# Varying a minibinder against a DUF1858 domain-containing protein

The target is a DUF1858 domain-containing protein from the FCB group.

Target sequence: MSINKNILIEELVEKYPSSVRYLMEQGIRCIVCGEAIWVTLEDAAKEKGFSDQEVEGFVKDLNELANREQGTNKKGMPNIDVKGITD

Starting binder: SPNMPPRQRRLLRMLRIIAKPLRYSLGERPDPEALRLFRLAQAGQRLARNGQEDAAQRTLRRAQRLTESWLKRDIAARRAAQ

Here is the predicted structure of the unmutated complex.
């Protein structure tokens, strides 16, 4: 498993872009500025009142999303027809 | 790159963190607002690369706020459409 509860939110969203929408669906903010704030997935979830069991569920779900994302990035890259977007 | 000024590196990293999820959201028929936000984040990256760090920082703050708002609305809209 590539993702555990101690991963920093900034690392998580950088490496696995699909995690942004997932976390927001759970009510966990992940688009924040400031490198001085080192918040792990566990810390961010606990701030919102989630239990240890729920955090374990998030880790499982995020690993499943990451596995699907890695599999589809090779074949299912989004088709973006605007030339400047890829730049 | 390790030779880039530390603030410039931080700005580029954070602007990429915004741009990647937006790019992932840009399907075959991208939402015009998501496309504008993606381009805003790209513009911020160019400002940072050019050493315009204060402008890049202002762009980052704006992109963070607007992207978070857009994602919340998009999530709510998808749930309503089922």
């Amino acid at each position: 498993m590539s993702i555990n509860k101690n991963i920093l939110i900034e690392e998580l969203v950088e490496k696995y872009p699909s995690s942004v929408r997932y976390l927001m669906e759970q009510g966990i903010r992940c688009i924040v500025c400031g490198e001085a704030i080192w918040v792990t997935l566990e810390d961010a979830a606990k701030e919102k009142g989630f239990s240890d069991q729920e955090v374990e569920g998030f880790v499982k779900d995020l690993n499943e999303l990451a596995n699907r994302e890695q599999g589809t990035n090779k074949k299912g890259m989004p088709n973006i027809d605007v030339k400047g977007i890829t730049d | 790159s390790p030779n880039m000024p530390p603030r410039q590196r931080r700005l580029l990293r954070m602007l990429r963190i915004i741009a990647k999820p937006l790019r992932y959201s840009l399907g075959e028929r991208p939402d015009p607002e998501a496309l504008r936000l993606f381009r805003l984040a790209q513009a911020g990256q160019r400002l940072a690369r050019n050493g315009q760090e204060d402008a890049a920082q202002r762009t980052l703050r704006r992109a963070q706020r607007l992207t978070e708002s857009w994602l919340k609305r998009d999530i709510a809209a998808r749930r309503a459409a089922q």

All structures and binding effects described here are computed predictions, not experimental measurements.

## 1. Q45M

Q45, in the binder's second helix, has no steady contact with the target. The Q45M variant is predicted to bind more tightly than the starting design and becomes the baseline. The methionine only grazes target G84 and I85, but binder R16 and A19 now pack against I85 too. A less polar neighbor may help that hydrophobic residue settle against the binder.

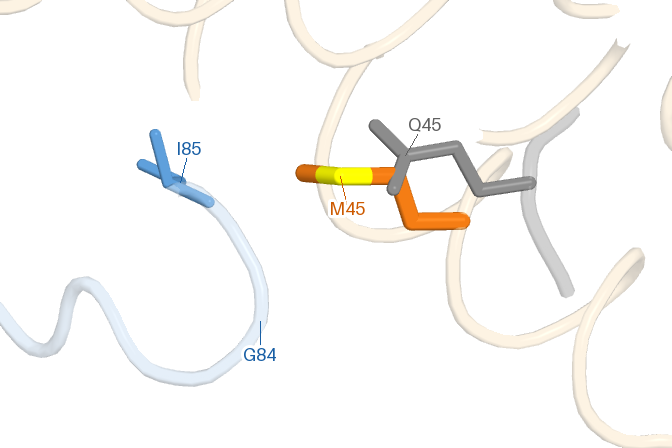
Q45M beside target G84 and I85, with the old side chain in gray, the new one in orange and target residues in blue. Here and below, any dashes link polar atoms that lie close in one sampled model; some don't hold up in repeat predictions, and the text doesn't count them.

## 2. L35V/E68K

L35 in helix 2 packs against target I80, and E68 in helix 3 forms a salt bridge with target R29. If you make L35V/E68K, predicted binding drops sharply, so the baseline stays. The valine loses I80, and the lysine merely brushes target M24 and V32. Turning an acid into a base beside an arginine is the likelier culprit, though the pair cannot be separated here.

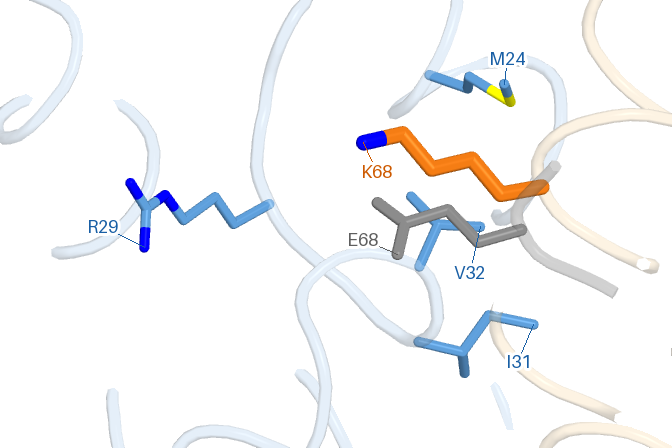
E68K with target M24, R29, I31 and V32.

## 3. R23I

R23, in helix 1, lies against target M77 and V82. The R23I variant's predicted affinity is about that of the baseline, and the substitution is not kept. Isoleucine holds on to V82 and trades M77 for target P78. The arginine seems to serve as a packing surface here, with little need for its charge.

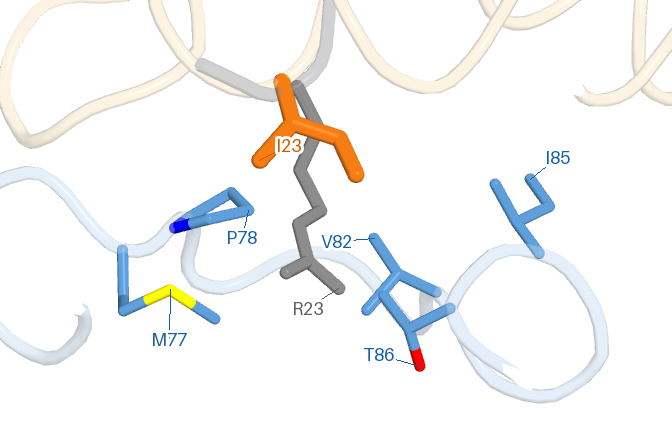
R23I with target M77, P78, V82, I85 and T86.

## 4. D74E

D74 in helix 3 forms a salt bridge with target R21. D74E greatly weakens predicted binding and is dropped. The glutamate hardly reaches R21, and the hydrogen bonds from binder S25 to R21 and from binder Y24 to target E69 also disappear. The charge is unchanged, so the extra methylene probably puts the carboxylate in the wrong place.

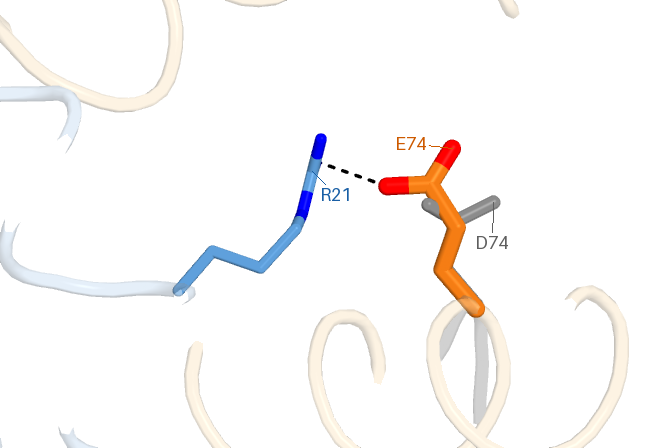
D74E with target R21.

## 5. R13S/P21F

Both positions are in helix 1, where R13 forms salt bridges with target E10 and E14, and P21 packs on target V20. The modelled R13S/P21F complex is tighter than the baseline, and both substitutions are carried forward.

S13 gives up the salt bridges for a hydrogen bond to E10, while F21 still rests on V20. Binder L71 gains packing against target R21, although binder S25 loses its hydrogen bond to that arginine. Replacing a proline may steady the helix, and phenylalanine offers more hydrophobic surface, but neither substitution is tested alone.

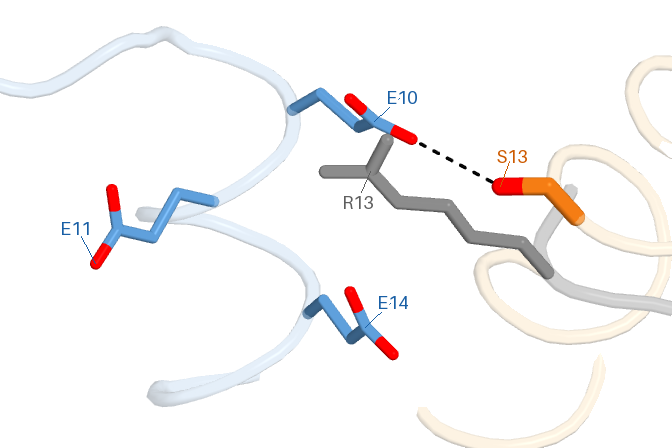
R13S with target E10, E11 and E14.

## 6. Q64E

Q64 in helix 3 packs against target I31 and V32. With Q64E, computed binding stays put, and glutamine is retained. Glutamate makes the same contacts, which suggests that the shape the two share matters more here than charge.

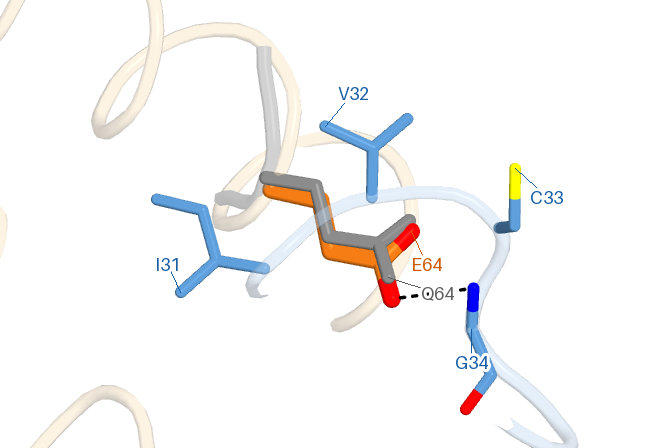
Q64E with target I31, V32, C33 and G34.

## 7. L71Y/R78H

In helix 3, L71 sits against target V20, R21 and M24, while R78 packs on R21 despite their like charges. The L71Y/R78H variant's predicted affinity is far lower than the baseline's, and it is set aside.

The tyrosine hydrogen-bonds to the backbone of R21 but loses V20, and the histidine still packs on R21. Further back along the helix, binder Q64 comes away from target I31 and V32. The ring may be too bulky for the leucine's site, although the histidine could share the blame.

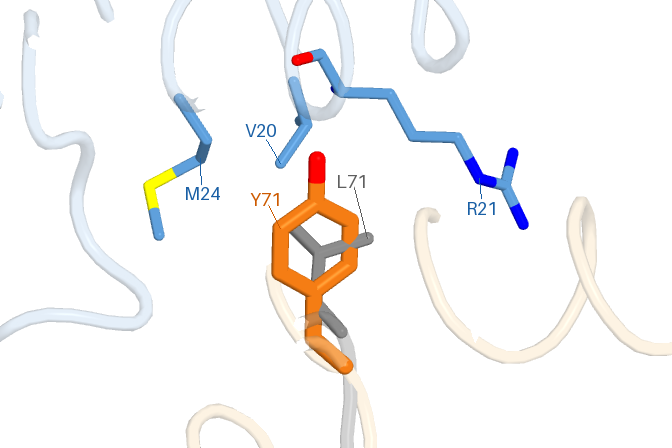
L71Y with target V20, R21 and M24.

## 8. Y24I

Y24 in helix 1 packs against target P17, S18 and E69. Y24I has essentially no effect on predicted binding, so tyrosine stays. Isoleucine keeps only P17, while binder K20 picks up that proline too and binder S25 regains its hydrogen bond to target R21. Those gains may offset the loss of the ring.

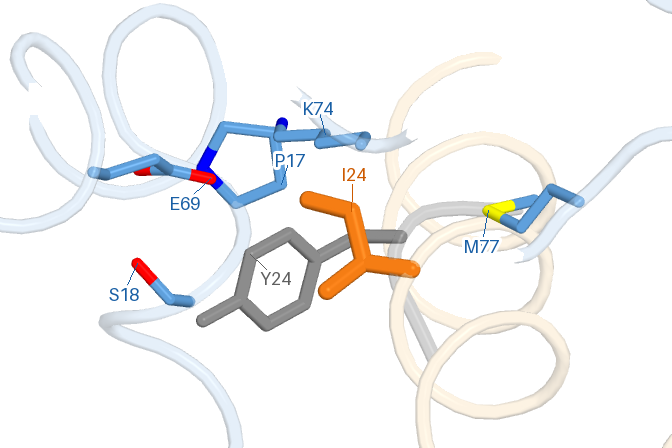
Y24I with target P17, S18, E69, K74 and M77.

## 9. K72E

K72 in helix 3 packs on target M24 and lies near the like charge of target R29. The K72E complex is predicted to be about as tight as the baseline, which is unchanged. The glutamate makes only glancing contact with M24 and forms no salt bridge with R29. Relief from repulsion may cancel the lost packing, or neither may matter much.

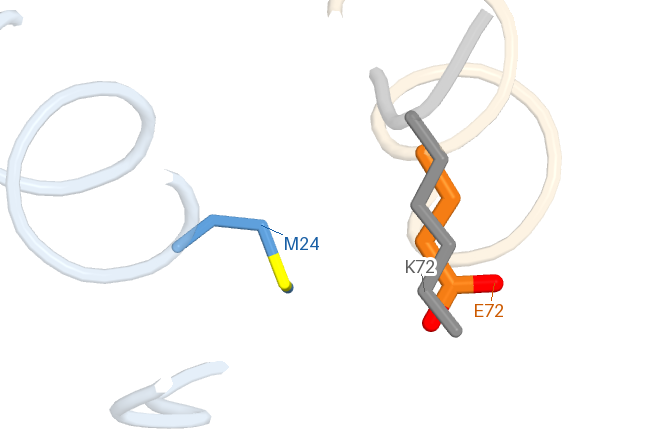
K72E with target M24.

## 10. R78K

Binder R78 rests against the positively charged target R21. If you make R78K, expected binding barely moves, and the substitution is not adopted. Lysine loses the packing but keeps a positive charge close to R21, so that packing probably contributes little.

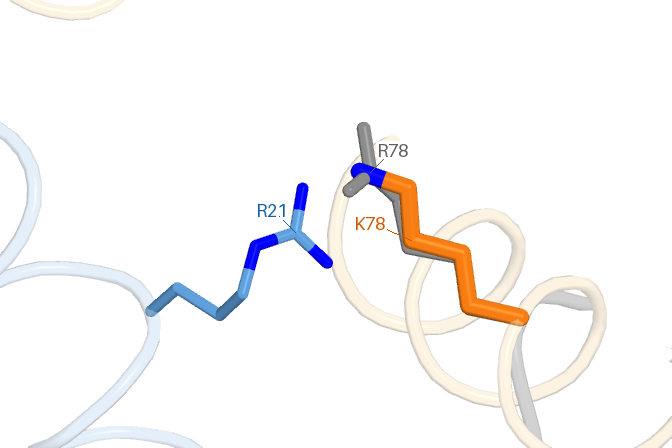
R78K with target R21.

## 11. L26N/K72G

L26 in helix 1 packs against target I80, and K72 in helix 3 against target M24. Predicted affinity is much lower for L26N/K72G than for the baseline, and the pair is discarded. Neither new residue holds a steady target contact, and binder Q64 loses target V32.

Since K72E gives up most of the M24 contact at no evident cost, that loss alone is an unlikely explanation. Asparagine is a poor partner for I80, and glycine tends to loosen a helix, so either substitution could be responsible.

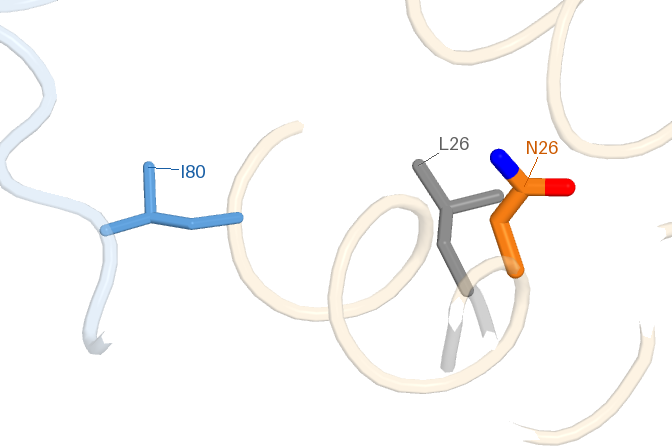
L26N with target I80.

## 12. R23T

In the current baseline, binder R23 packs against target M77, V82 and I85. R23T leaves predicted binding about where it was and is not carried forward. Threonine touches only M77. Taken with R23I, this suggests that neither the length nor the charge of the arginine is essential.

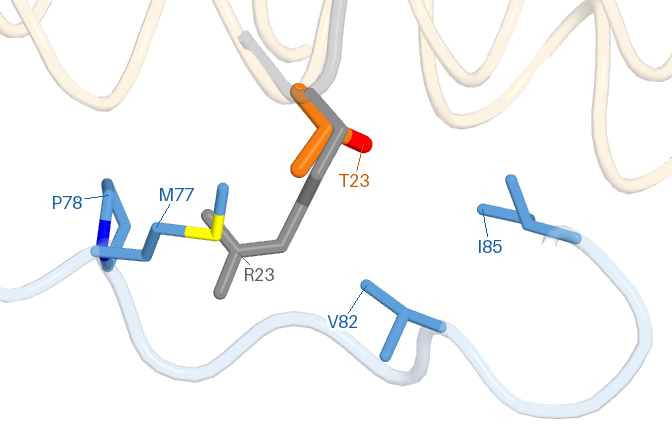
R23T with target M77, P78, V82 and I85.

## 13. L35I

Binder L35 packs on target I80. The L35I variant is modelled to bind about as tightly as the baseline, so leucine remains. Isoleucine loses I80, as valine did, while a salt bridge appears between binder E28 and target R21. The leucine's contact looks dispensable, which points further toward E68K as the trouble in variant 2.

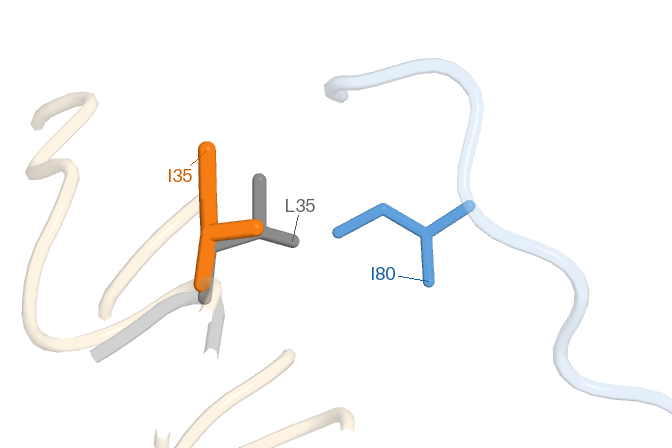
L35I with target I80.

## 14. S25A

S25 in helix 1 hydrogen-bonded to target R21 in the starting design but has no steady target contact in this baseline. With S25A, predicted binding rises substantially, and the variant becomes the new baseline.

Alanine makes no steady contact either. Binder E28 gains a salt bridge with R21, and binder Q64 loses target I31. The same bridge appears with L35I without a net gain, so the contacts do not explain the size of the effect. Alanine favors a helix more than serine does and may help hold helix 1 in its binding shape.

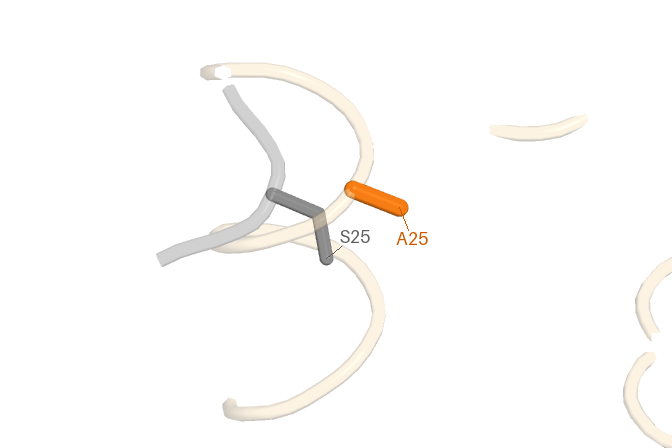
S25A, with no target residue close enough to be drawn.

## 15. Y24L

Binder Y24 now packs against target P17 and S18. The Y24L variant's computed affinity is lower than the baseline's, and tyrosine is kept. Leucine preserves both contacts and adds target M77, but elsewhere binder M14 loses target W38, binder K20 loses target E14, and binder E68 loses target V32.

Other contacts form, including binder Q64 with target I31 and C33, so the cost may lie in how the whole interface resettles. Isoleucine was tolerated on an earlier baseline, which argues against a strict need for an aromatic ring.

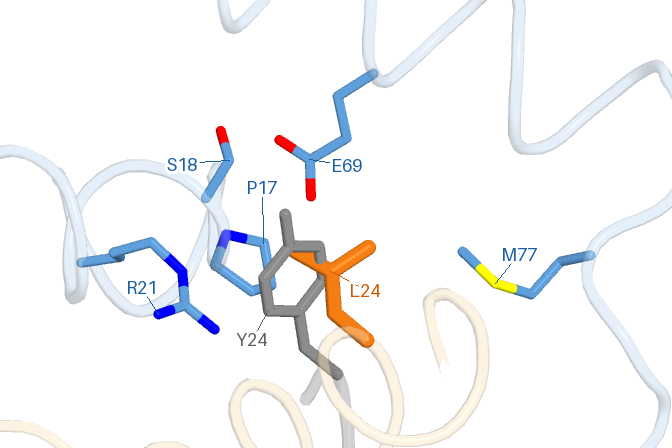
Y24L with target P17, S18, R21, E69 and M77.

## 16. Y24K/D74E

This variant changes binder Y24, on target P17 and S18, together with binder D74, the salt-bridge partner of target R21. Y24K/D74E weakens predicted binding severely and is not kept. The lysine retains the packing and adds a salt bridge to target E69, but E74 has no steady contact and the binder shifts on the target. D74E was very costly alone, so it could account for this result, leaving the lysine's own effect unknown.

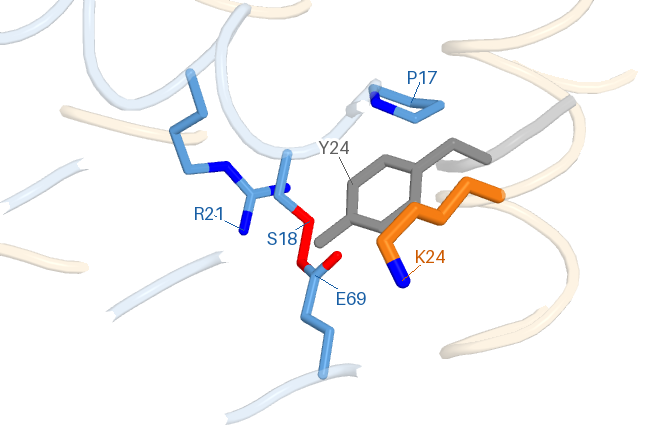
Y24K with target P17, S18, R21 and E69.

## 17. M45T

M45, introduced in helix 2 by the first variant, only skims target I85. The M45T complex is predicted to be about as tight as the baseline, and methionine stays. Threonine has no steady target contact. Whatever Q45M contributed earlier, direct contact from the methionine appears unnecessary in this background.

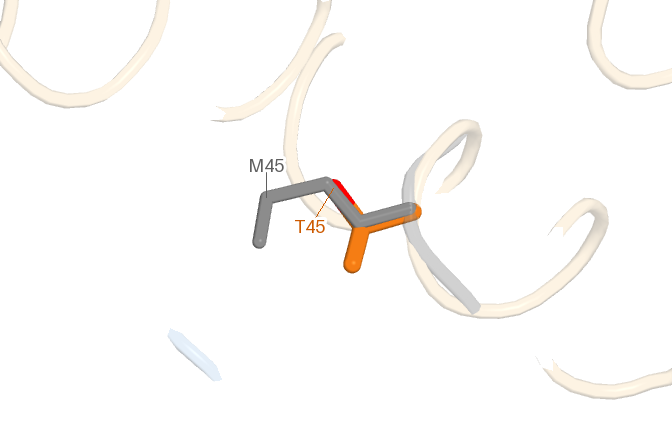
M45T, with the old binder laid onto the new pose and no target residue close enough to be drawn.

## 18. A19V/L71F

A19 in helix 1 lightly touches target I85, and L71 in helix 3 packs against target V20, R21 and M24. If you make A19V/L71F, predicted binding falls steeply, and the baseline stands. No reliable binding arrangement emerges, so new contacts cannot be assigned. Both side chains grow, and either could crowd its surroundings. The result echoes L71Y/R78H, but an aromatic residue at position 71 is never tested by itself.

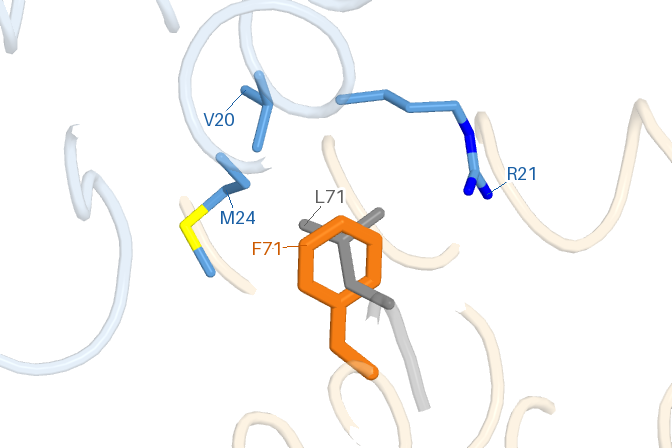
L71F with target V20, R21 and M24.

## The resulting design

The best design is variant 14, carrying R13S/P21F/S25A/Q45M. It is predicted to bind far better than the starting binder, and its interface is modelled with confidence.

Final binder: SPNMPPRQRRLLSMLRIIAKFLRYALGERPDPEALRLFRLAQAGMRLARNGQEDAAQRTLRRAQRLTESWLKRDIAARRAAQ

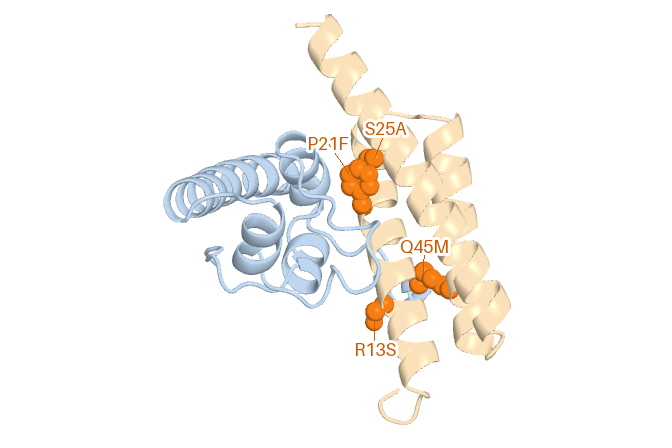
The whole final complex, with the target in pale blue, the binder in pale orange and the side chains that differ from the start as orange spheres.

## What this target wants from a binder

The predictions favor a binder whose first and third helices meet the target around V20, R21 and M24. Binder F21, L71 and I75 supply the hydrophobic packing there, while acids pair with the target's arginines: binder D74 and E28 with R21, and binder E68 with R29. The clearest requirement is the short aspartate at position 74, where even glutamate is very costly. An acid at 68 and leucine at 71 also look worth keeping, though that evidence comes from paired substitutions.

Along helix 1, the models favor alanine over serine at 25, serine at 13 together with phenylalanine at 21, and tyrosine over leucine at 24, against target P17 and S18. Binder R10 and M14 cover target W38, binder I17 lies on target V13, and binder F38 on target I85, but none of these positions is varied. Positions 23, 35, 45, 64, 72 and 78 each tolerate at least one replacement with little predicted change.

The predictions argue against lysine at 68, aromatic rings at 71, and asparagine at 26 combined with glycine at 72. They also caution against adding a salt bridge or hydrogen bond at the expense of the existing fit around target R21.